The target is an antibiotic biosynthesis monooxygenase from Pluralibacter. The binding site is a helical stretch of its surface and the strand beside it, where a hydrophobic patch is ringed by polar and charged residues.

Target sequence: MRKNILAELTLSEETLSSITPLINELATQSRSDKGCIRYEVFKKMSSIVIIEVWVDDAALEEHKTKKHFTDLVKFIETNDVELTISELLPF

Starting minibinder, 91 residues: RARRRASRRAIRALRRLLRRTSDPRARRAIEILLRLAERGRLSNVDEMSYSEMEEVIMRHGRKEGVPDSLLQRITMILYARFVEARRAAAQ

Predicted starting complex, target first:
């Protein structure tokens, strides 16, 4: 069963500037992860929004073991980035 | 035993996370997980999949009224620590 993910990172304007190269690398590498169907990054006023579609749970699990994922997590911890992750169900 | 070794790793990871966490509800959730680890109730935490770790953290954190977003953040940080440790061991 496909996994549809909405991730929101809430950041200050200063932190947004700092995270940009990491977000670009994250998106590029994630699109090459096995089982990644979609990985799209958007920006709104105070947030980075990521929409992800994975072929199954196993693909999403493996993605979370990758360096580009753990690099993002380290940034989140170090810079006190607020995070919301939602699984989106088909309508 | 393997249980004691896994428990010690979980305890160290949770203590480090506690030092960096100021939100009283998040701190309470981490303390609950520490007590579980100290009692041997979180054996093999460093070998859990993300989904398994998330379930444990969500289940216990929700009982304490911790918001899901904060529990997700805690899960990501803790899981990334174990992934990084496994990666370092594999060289």
């Amino acid at each position: 069963m496909r996994k549809n993910i909405l991730a929101e990172l809430t950041l200050s304007e200063e932190t947004l500037s700092s995270i940009t190269p990491l977000i670009n690398e994250l998106a590029t590498q994630s699109r090459s992860d096995k089982g990644c169907i979609r990985y799209e990054v958007f920006k709104k006023m105070s947030s980075i929004v990521i929409i992800e579609v994975w072929v199954d749970d196993a693909a999403l699990e493996e993605h979370k073991t990758k360096k580009h994922f753990t690099d993002l997590v380290k940034f989140i911890e170090t810079n006190d980035v607020e995070l919301t992750i939602s699984e989106l169900l088909p309508f | 035993r393997a249980r004691r070794r896994a428990s010690r790793r979980a305890i160290r990871a949770l203590r480090r996370l506690l030092r960096r966490t100021s939100d009283p509800r998040a701190r309470r959730a981490i303390e609950i997980l520490l007590r579980l680890a100290e009692r041997g109730r979180l054996s093999n935490v460093d070998e859990m999949s993300y989904s398994e770790m998330e379930e444990v953290i969500m289940r216990h954190g929700r009982k304490e009224g911790v918001p899901d977003s904060l529990l997700q953040r805690i899960t990501m940080i803790l899981y990334a620590r174990f992934v990084e440790a496994r990666r370092a061991a594999a060289q």

The binder's fourth helix lies across the site, setting M76, I77 and A80 around target V73. Binder Y50 and S51, on helix 3, meet target E61, while R20 reaches from helix 1 to target E77. All structures and outcomes here come from computer prediction, and none is a laboratory measurement.

## Mutant 1: R73->D

Swapping R73->D in binder helix 4 decreases predicted affinity sharply. The arginine hydrogen-bonds to the backbone of target I76 and V81 and forms a salt bridge with target D80. Aspartate does none of this and only grazes target L83. It is probably too short to reach that backbone, and its charge is a poor match for D80.

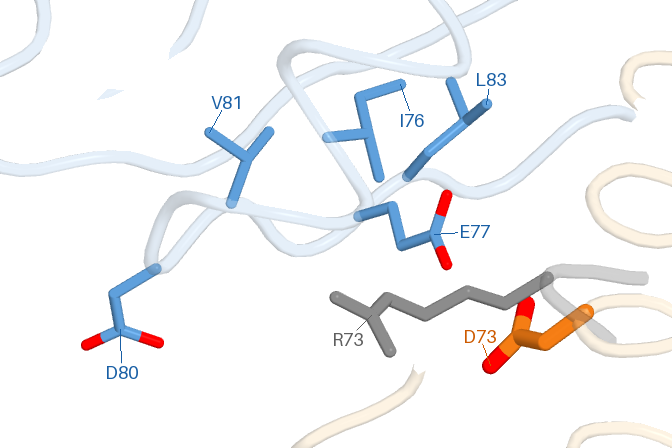
R73->D, with the old side chain in gray, the new one in orange, and target residues including I76, D80 and V81 in blue. The close-ups each come from a single predicted structure, whose polar contacts are dashed; the text follows the consensus of the predictions, so the two can differ.

## Mutant 2: Y50->W

With Y50->W in helix 3, predicted affinity decreases. Tryptophan keeps the backbone hydrogen bond to target E61, still rests against target K64, and even reaches target F69. These contacts do not explain the decline.

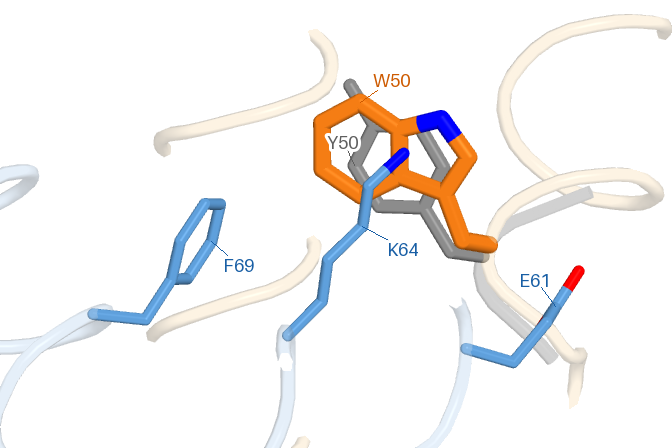
Y50->W beside target E61, K64 and F69.

## Mutant 3: Y50->D, S51->E, Q72->M, A80->V

Combining Y50->D, S51->E, Q72->M and A80->V brings a large decrease in predicted affinity. Binder D50 gains a salt bridge to target K64 but sits near target E61, while binder E51 loses serine's hydrogen bonds and approaches target D57. On helix 4, M72 gives up a bond to the backbone of target I85, and V80 adds contact with target F69. Repulsion between acids is a plausible cause, though no swap is isolated.

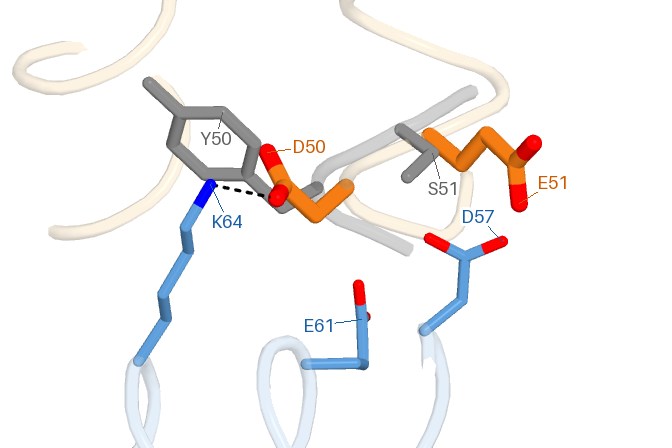
Y50->D and S51->E with target D57, E61 and K64.

## Mutant 4: A80->Q

The swap A80->Q lowers predicted affinity. Alanine sits on the contact face of helix 4, against target T70 and V73. Glutamine keeps both neighbors and extends to target K74, but a long polar side chain may be awkward where the helices come so close.

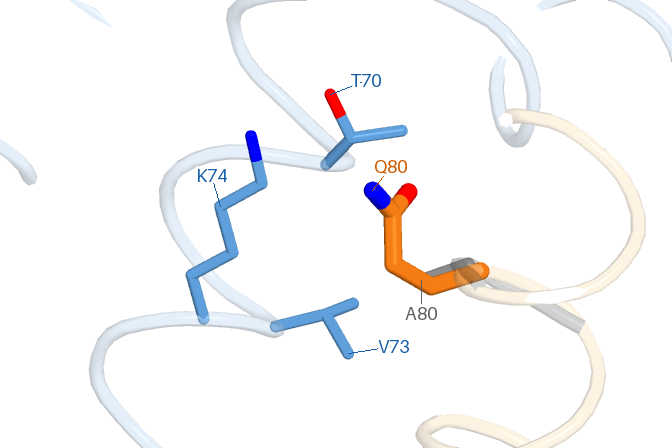
A80->Q with target T70, V73 and K74.

## Mutant 5: Y50->R

After Y50->R, predicted affinity falls steeply. Arginine forms a salt bridge with target E61, but also brings positive charge near target K64. The hydrogen bonds from binder positions 50 and 51 to E61 disappear, and the new charge pair seems a poor replacement.

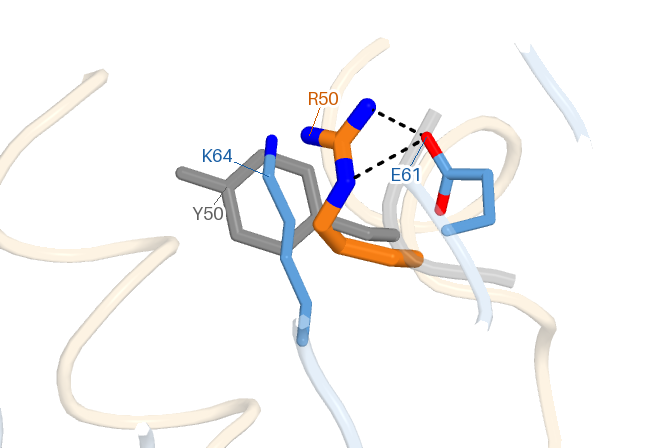
Y50->R next to target E61 and K64.

## Mutant 6: S69->N

Making the swap S69->N in helix 4 increases predicted affinity, and this becomes the best design so far. Both serine and asparagine only brush target L83 and T84, so there is no clear local explanation. Farther along the helix, binder E84 gains contact with target K74 and binder R87 bonds to the backbone of target K66, perhaps reflecting a small shift in how the helix sits.

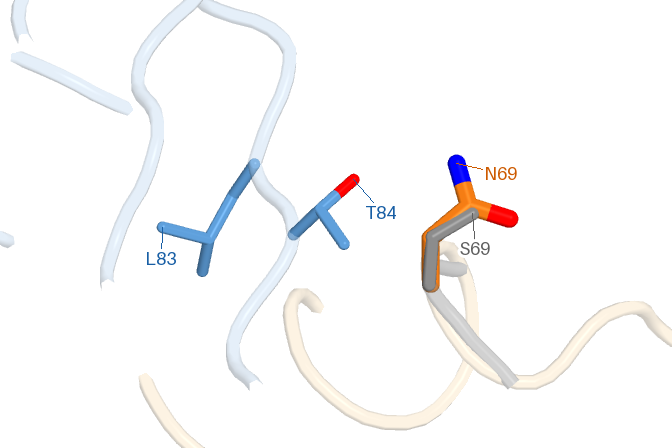
S69->N near target L83 and T84.

## Mutant 7: Y50->L, R73->K, R81->I, V83->I

Together, Y50->L, R73->K, R81->I and V83->I decrease predicted affinity greatly. Binder L50 keeps tyrosine's contacts. Binder K73 pairs with target D80 and holds the backbone of target V81, but lets go of target I76. Binder I81 loses the salt bridge to target E77, and binder I83 loses contact with target T70. The cost could come from any of these changes.

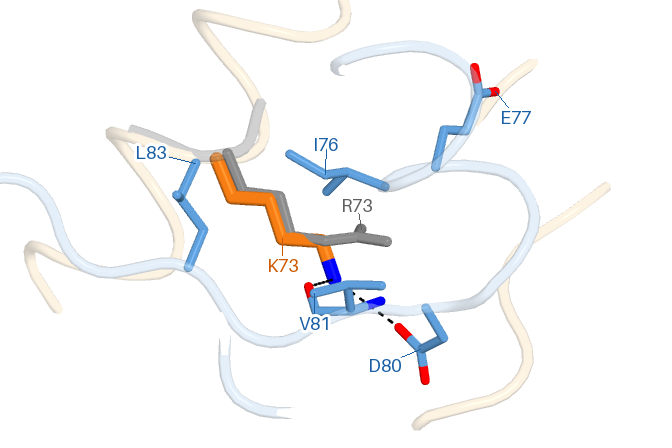
R73->K with target residues including I76, D80 and V81.

## Mutant 8: R20->K, R73->V, E84->F, R87->L

This mutant carries R20->K, R73->V, E84->F and R87->L, and its predicted affinity drops sharply. The binder cannot be placed reliably, so its new contacts are unknown. Previously, binder R73 and R87 bonded to the target backbone, while binder R20 and E84 paired with target E77 and K74. The hydrophobic replacements on helix 4 cannot make such bonds, which may leave it poorly anchored.

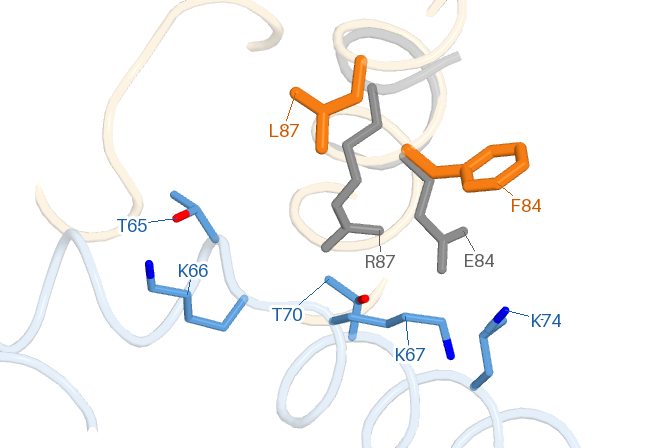
R87->L and E84->F, laid onto the earlier design's pose, with target T65, K66, K67, T70 and K74.

## Mutant 9: A80->L

With A80->L, predicted affinity decreases. Like glutamine, leucine adds target K74 to alanine's contacts. Meanwhile binder V83 loses target T65 and T70, and binder E84 also loses T70. Since a polar and a hydrophobic replacement both fare worse, size is the likely problem.

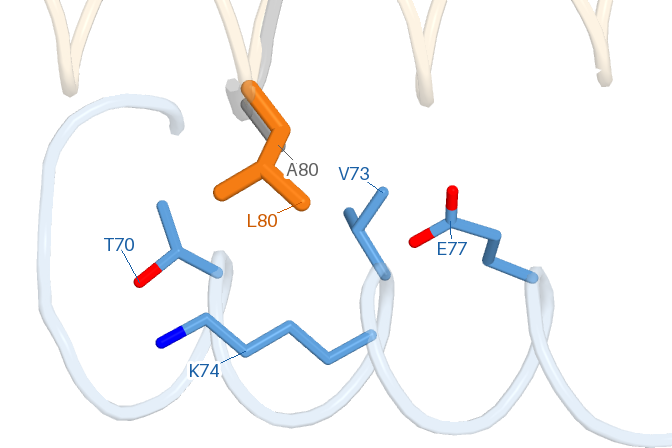
A80->L among target T70, V73, K74 and E77.

## Mutant 10: R20->H, Q72->K, R73->K, Y79->F

The set R20->H, Q72->K, R73->K and Y79->F increases predicted affinity, and all four join N69 in the best design so far. Binder H20 lies against target E77 and T78, giving up arginine's salt bridge. Its helix 1 neighbors R16 and L17 now meet E77 too, with L17 adding a backbone hydrogen bond.

On helix 4, K72 loses glutamine's bond to target I85, while K73 keeps the bond to target V81 and trades target I76 for L83. Binder F79, lacking tyrosine's hydroxyl, touches target T65 as well as K64. Broader packing may outweigh the lost polar contacts, but no single swap can take the credit.

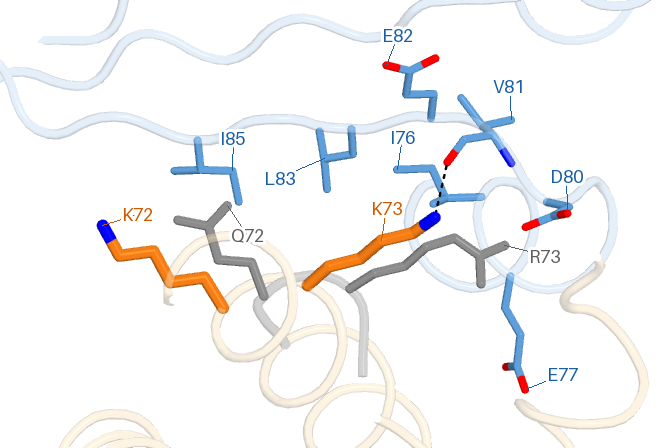
R73->K and Q72->K with target residues including V81, L83 and I85.

## Mutant 11: A13->Y, R16->S, Y50->F, K72->A

Introducing A13->Y, R16->S, Y50->F and K72->A decreases predicted affinity. Binder Y13 and A72 find no stable partner, and F50 keeps the backbone bond to target E61 but no longer packs against that residue. The short S16 hardly reaches target E77, and binder L17 loses its hydrogen bond there. A looser helix 1 is one possible cause.

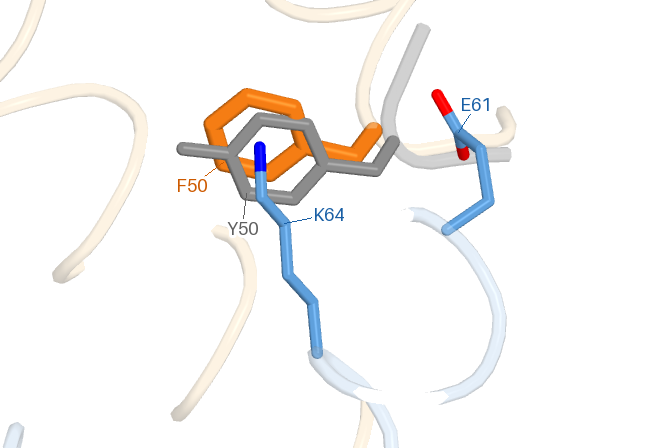
Y50->F beside target E61 and K64.

## Mutant 12: R41->E

The swap R41->E leaves predicted affinity about the same and is not kept. Neither side chain makes lasting contact with the target from this binder loop, which probably explains why reversing the charge matters so little.

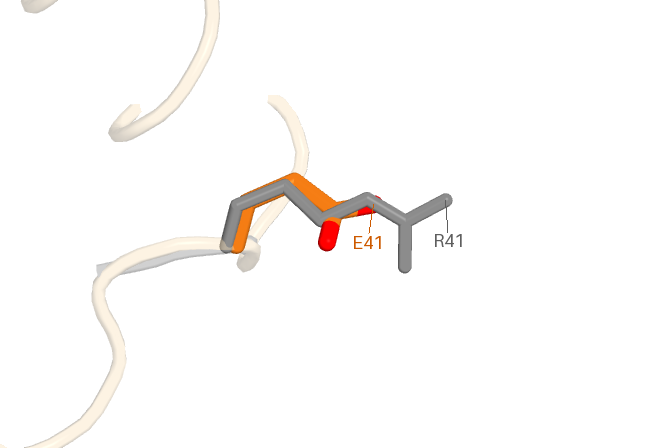
R41->E, with no target residue close enough to draw.

## Mutant 13: M76->G

With M76->G in helix 4, predicted affinity goes down. Methionine spans the hydrophobic patch of target F69, V73 and L83, whereas glycine only skims V73. Losing the side chain likely leaves a gap, and glycine may also make the helix less stable.

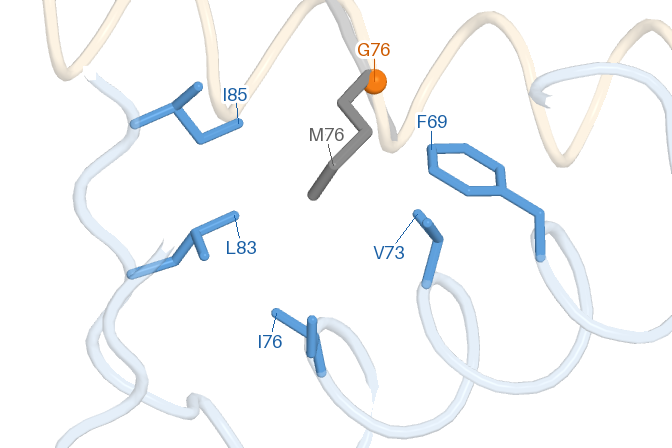
M76->G with target residues including F69, V73 and L83.

## Mutant 14: T75->V

After T75->V, predicted affinity is essentially unchanged, and threonine stays. Although this position is on binder helix 4, neither residue engages the target steadily, so the extra hydrophobic surface apparently has nothing to cover.

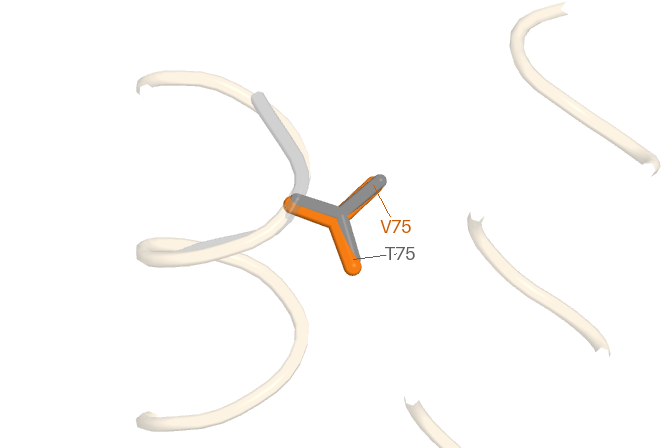
T75->V, with no target residue near enough to show.

## Mutant 15: I77->K

Swapping I77->K produces a large decrease in predicted affinity. Lysine touches target V73 and E77, as isoleucine does, but forms no salt bridge with E77. Binder R16 loses its contact with E77, and binder L17 and S22 lose backbone bonds to target E77 and D80. A charge in this partly hydrophobic spot may unsettle the neighboring interface.

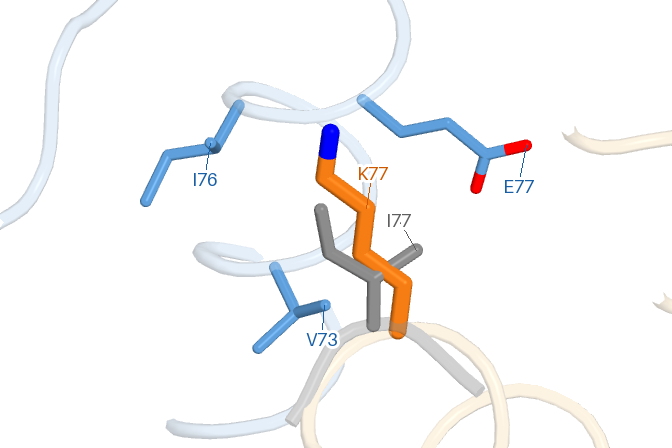
I77->K with target V73, I76 and E77.

## Mutant 16: A13->V, Y50->F, K73->F, R87->N

When A13->V, Y50->F, K73->F and R87->N come together, predicted affinity decreases steeply. Binder V13 remains marginal, and F50 loses the backbone bond to target E61. Binder F73 rests on target I76 and L83, but its ring cannot hydrogen-bond to V81. The shorter N87 loses arginine's bonds to target T65 and T70. These missing polar anchors probably outweigh a new salt bridge from binder R16 to target E77.

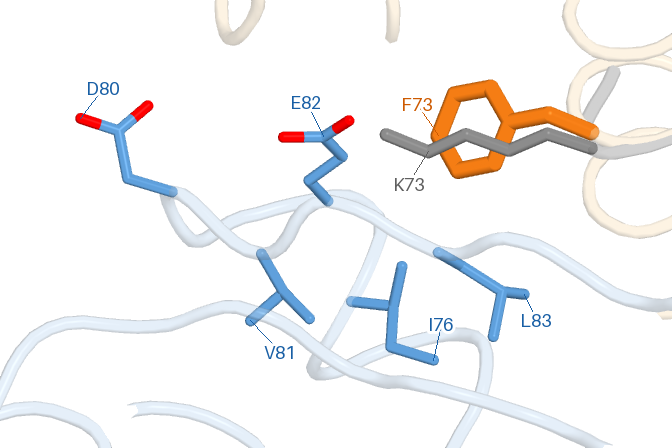
K73->F with target residues including I76, V81 and L83.

## Mutant 17: H20->E, S22->K, S51->K, M76->I

The combination H20->E, S22->K, S51->K and M76->I lowers predicted affinity. Binder E20 puts an acid beside target E77, and K22 loses serine's hydrogen bonds to target D80. Binder K51 exchanges a side-chain bond to target E61 for a salt bridge with target D57, while binder I76 touches target I85 in place of L83. Repulsion at E77 may contribute, but the effects cannot be separated.

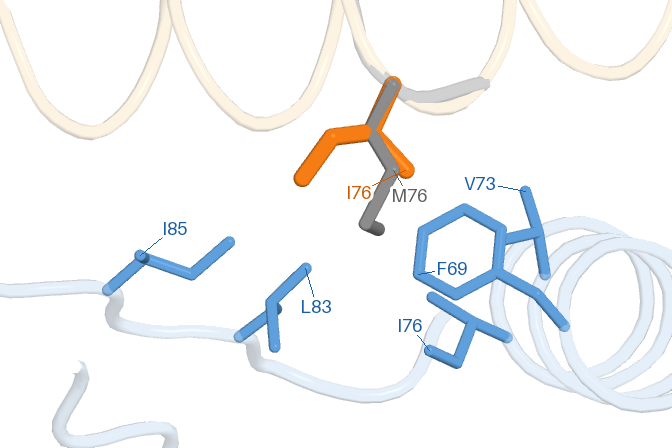
M76->I with target residues including F69, V73, L83 and I85.

## What this target wants

The best design overall is mutant 10, which carries S69->N, R20->H, Q72->K, R73->K and Y79->F. Its predicted affinity is higher than the starting design's, and its interface is modelled with confidence.

Final sequence: RARRRASRRAIRALRRLLRHTSDPRARRAIEILLRLAERGRLSNVDEMSYSEMEEVIMRHGRKEGVPDNLLKKITMILFARFVEARRAAAQ

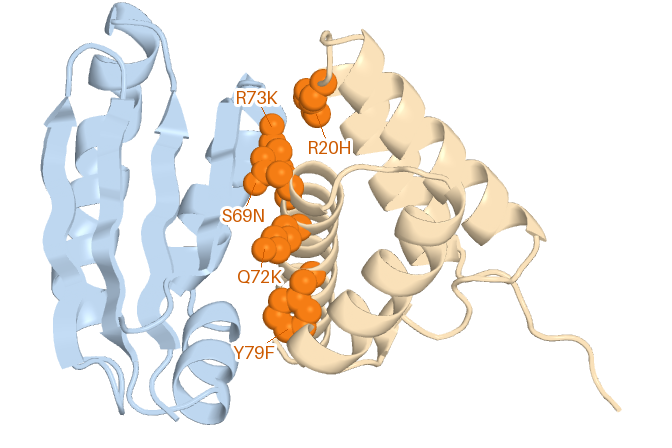
The whole final complex, with the target in pale blue, the binder in pale orange, and side chains that differ from the start as orange spheres.

The predictions favor a hydrophobic center on binder helix 4: methionine at 76 to cover target F69, V73 and L83, isoleucine at 77 against target V73, and a small alanine at 80. Binder F79 and V83 extend this packing toward target T65. On either side, the favored designs have long, positively charged hydrogen-bond donors that reach the target backbone, with lysine or arginine at 73 and arginine at 87. Asparagine is preferred to serine at 69, and in the final model it bonds to the backbone of target L83.

At the edges, the predictions favor keeping binder Y50 and S51 hydrogen-bonded to target E61. The best design also gathers R16, L17 and H20 around target E77 and sets S22 against target D80, though those positions were changed only in groups or not at all.

The swaps to avoid, by these predictions, are added bulk at binder position 80, glycine at 76, lysine at 77, and tryptophan or arginine at 50. Acids near target D57, E61, E77 or D80 also look unfavorable. A new contact or salt bridge seldom appears to pay when it displaces hydrogen bonds and packing already in place.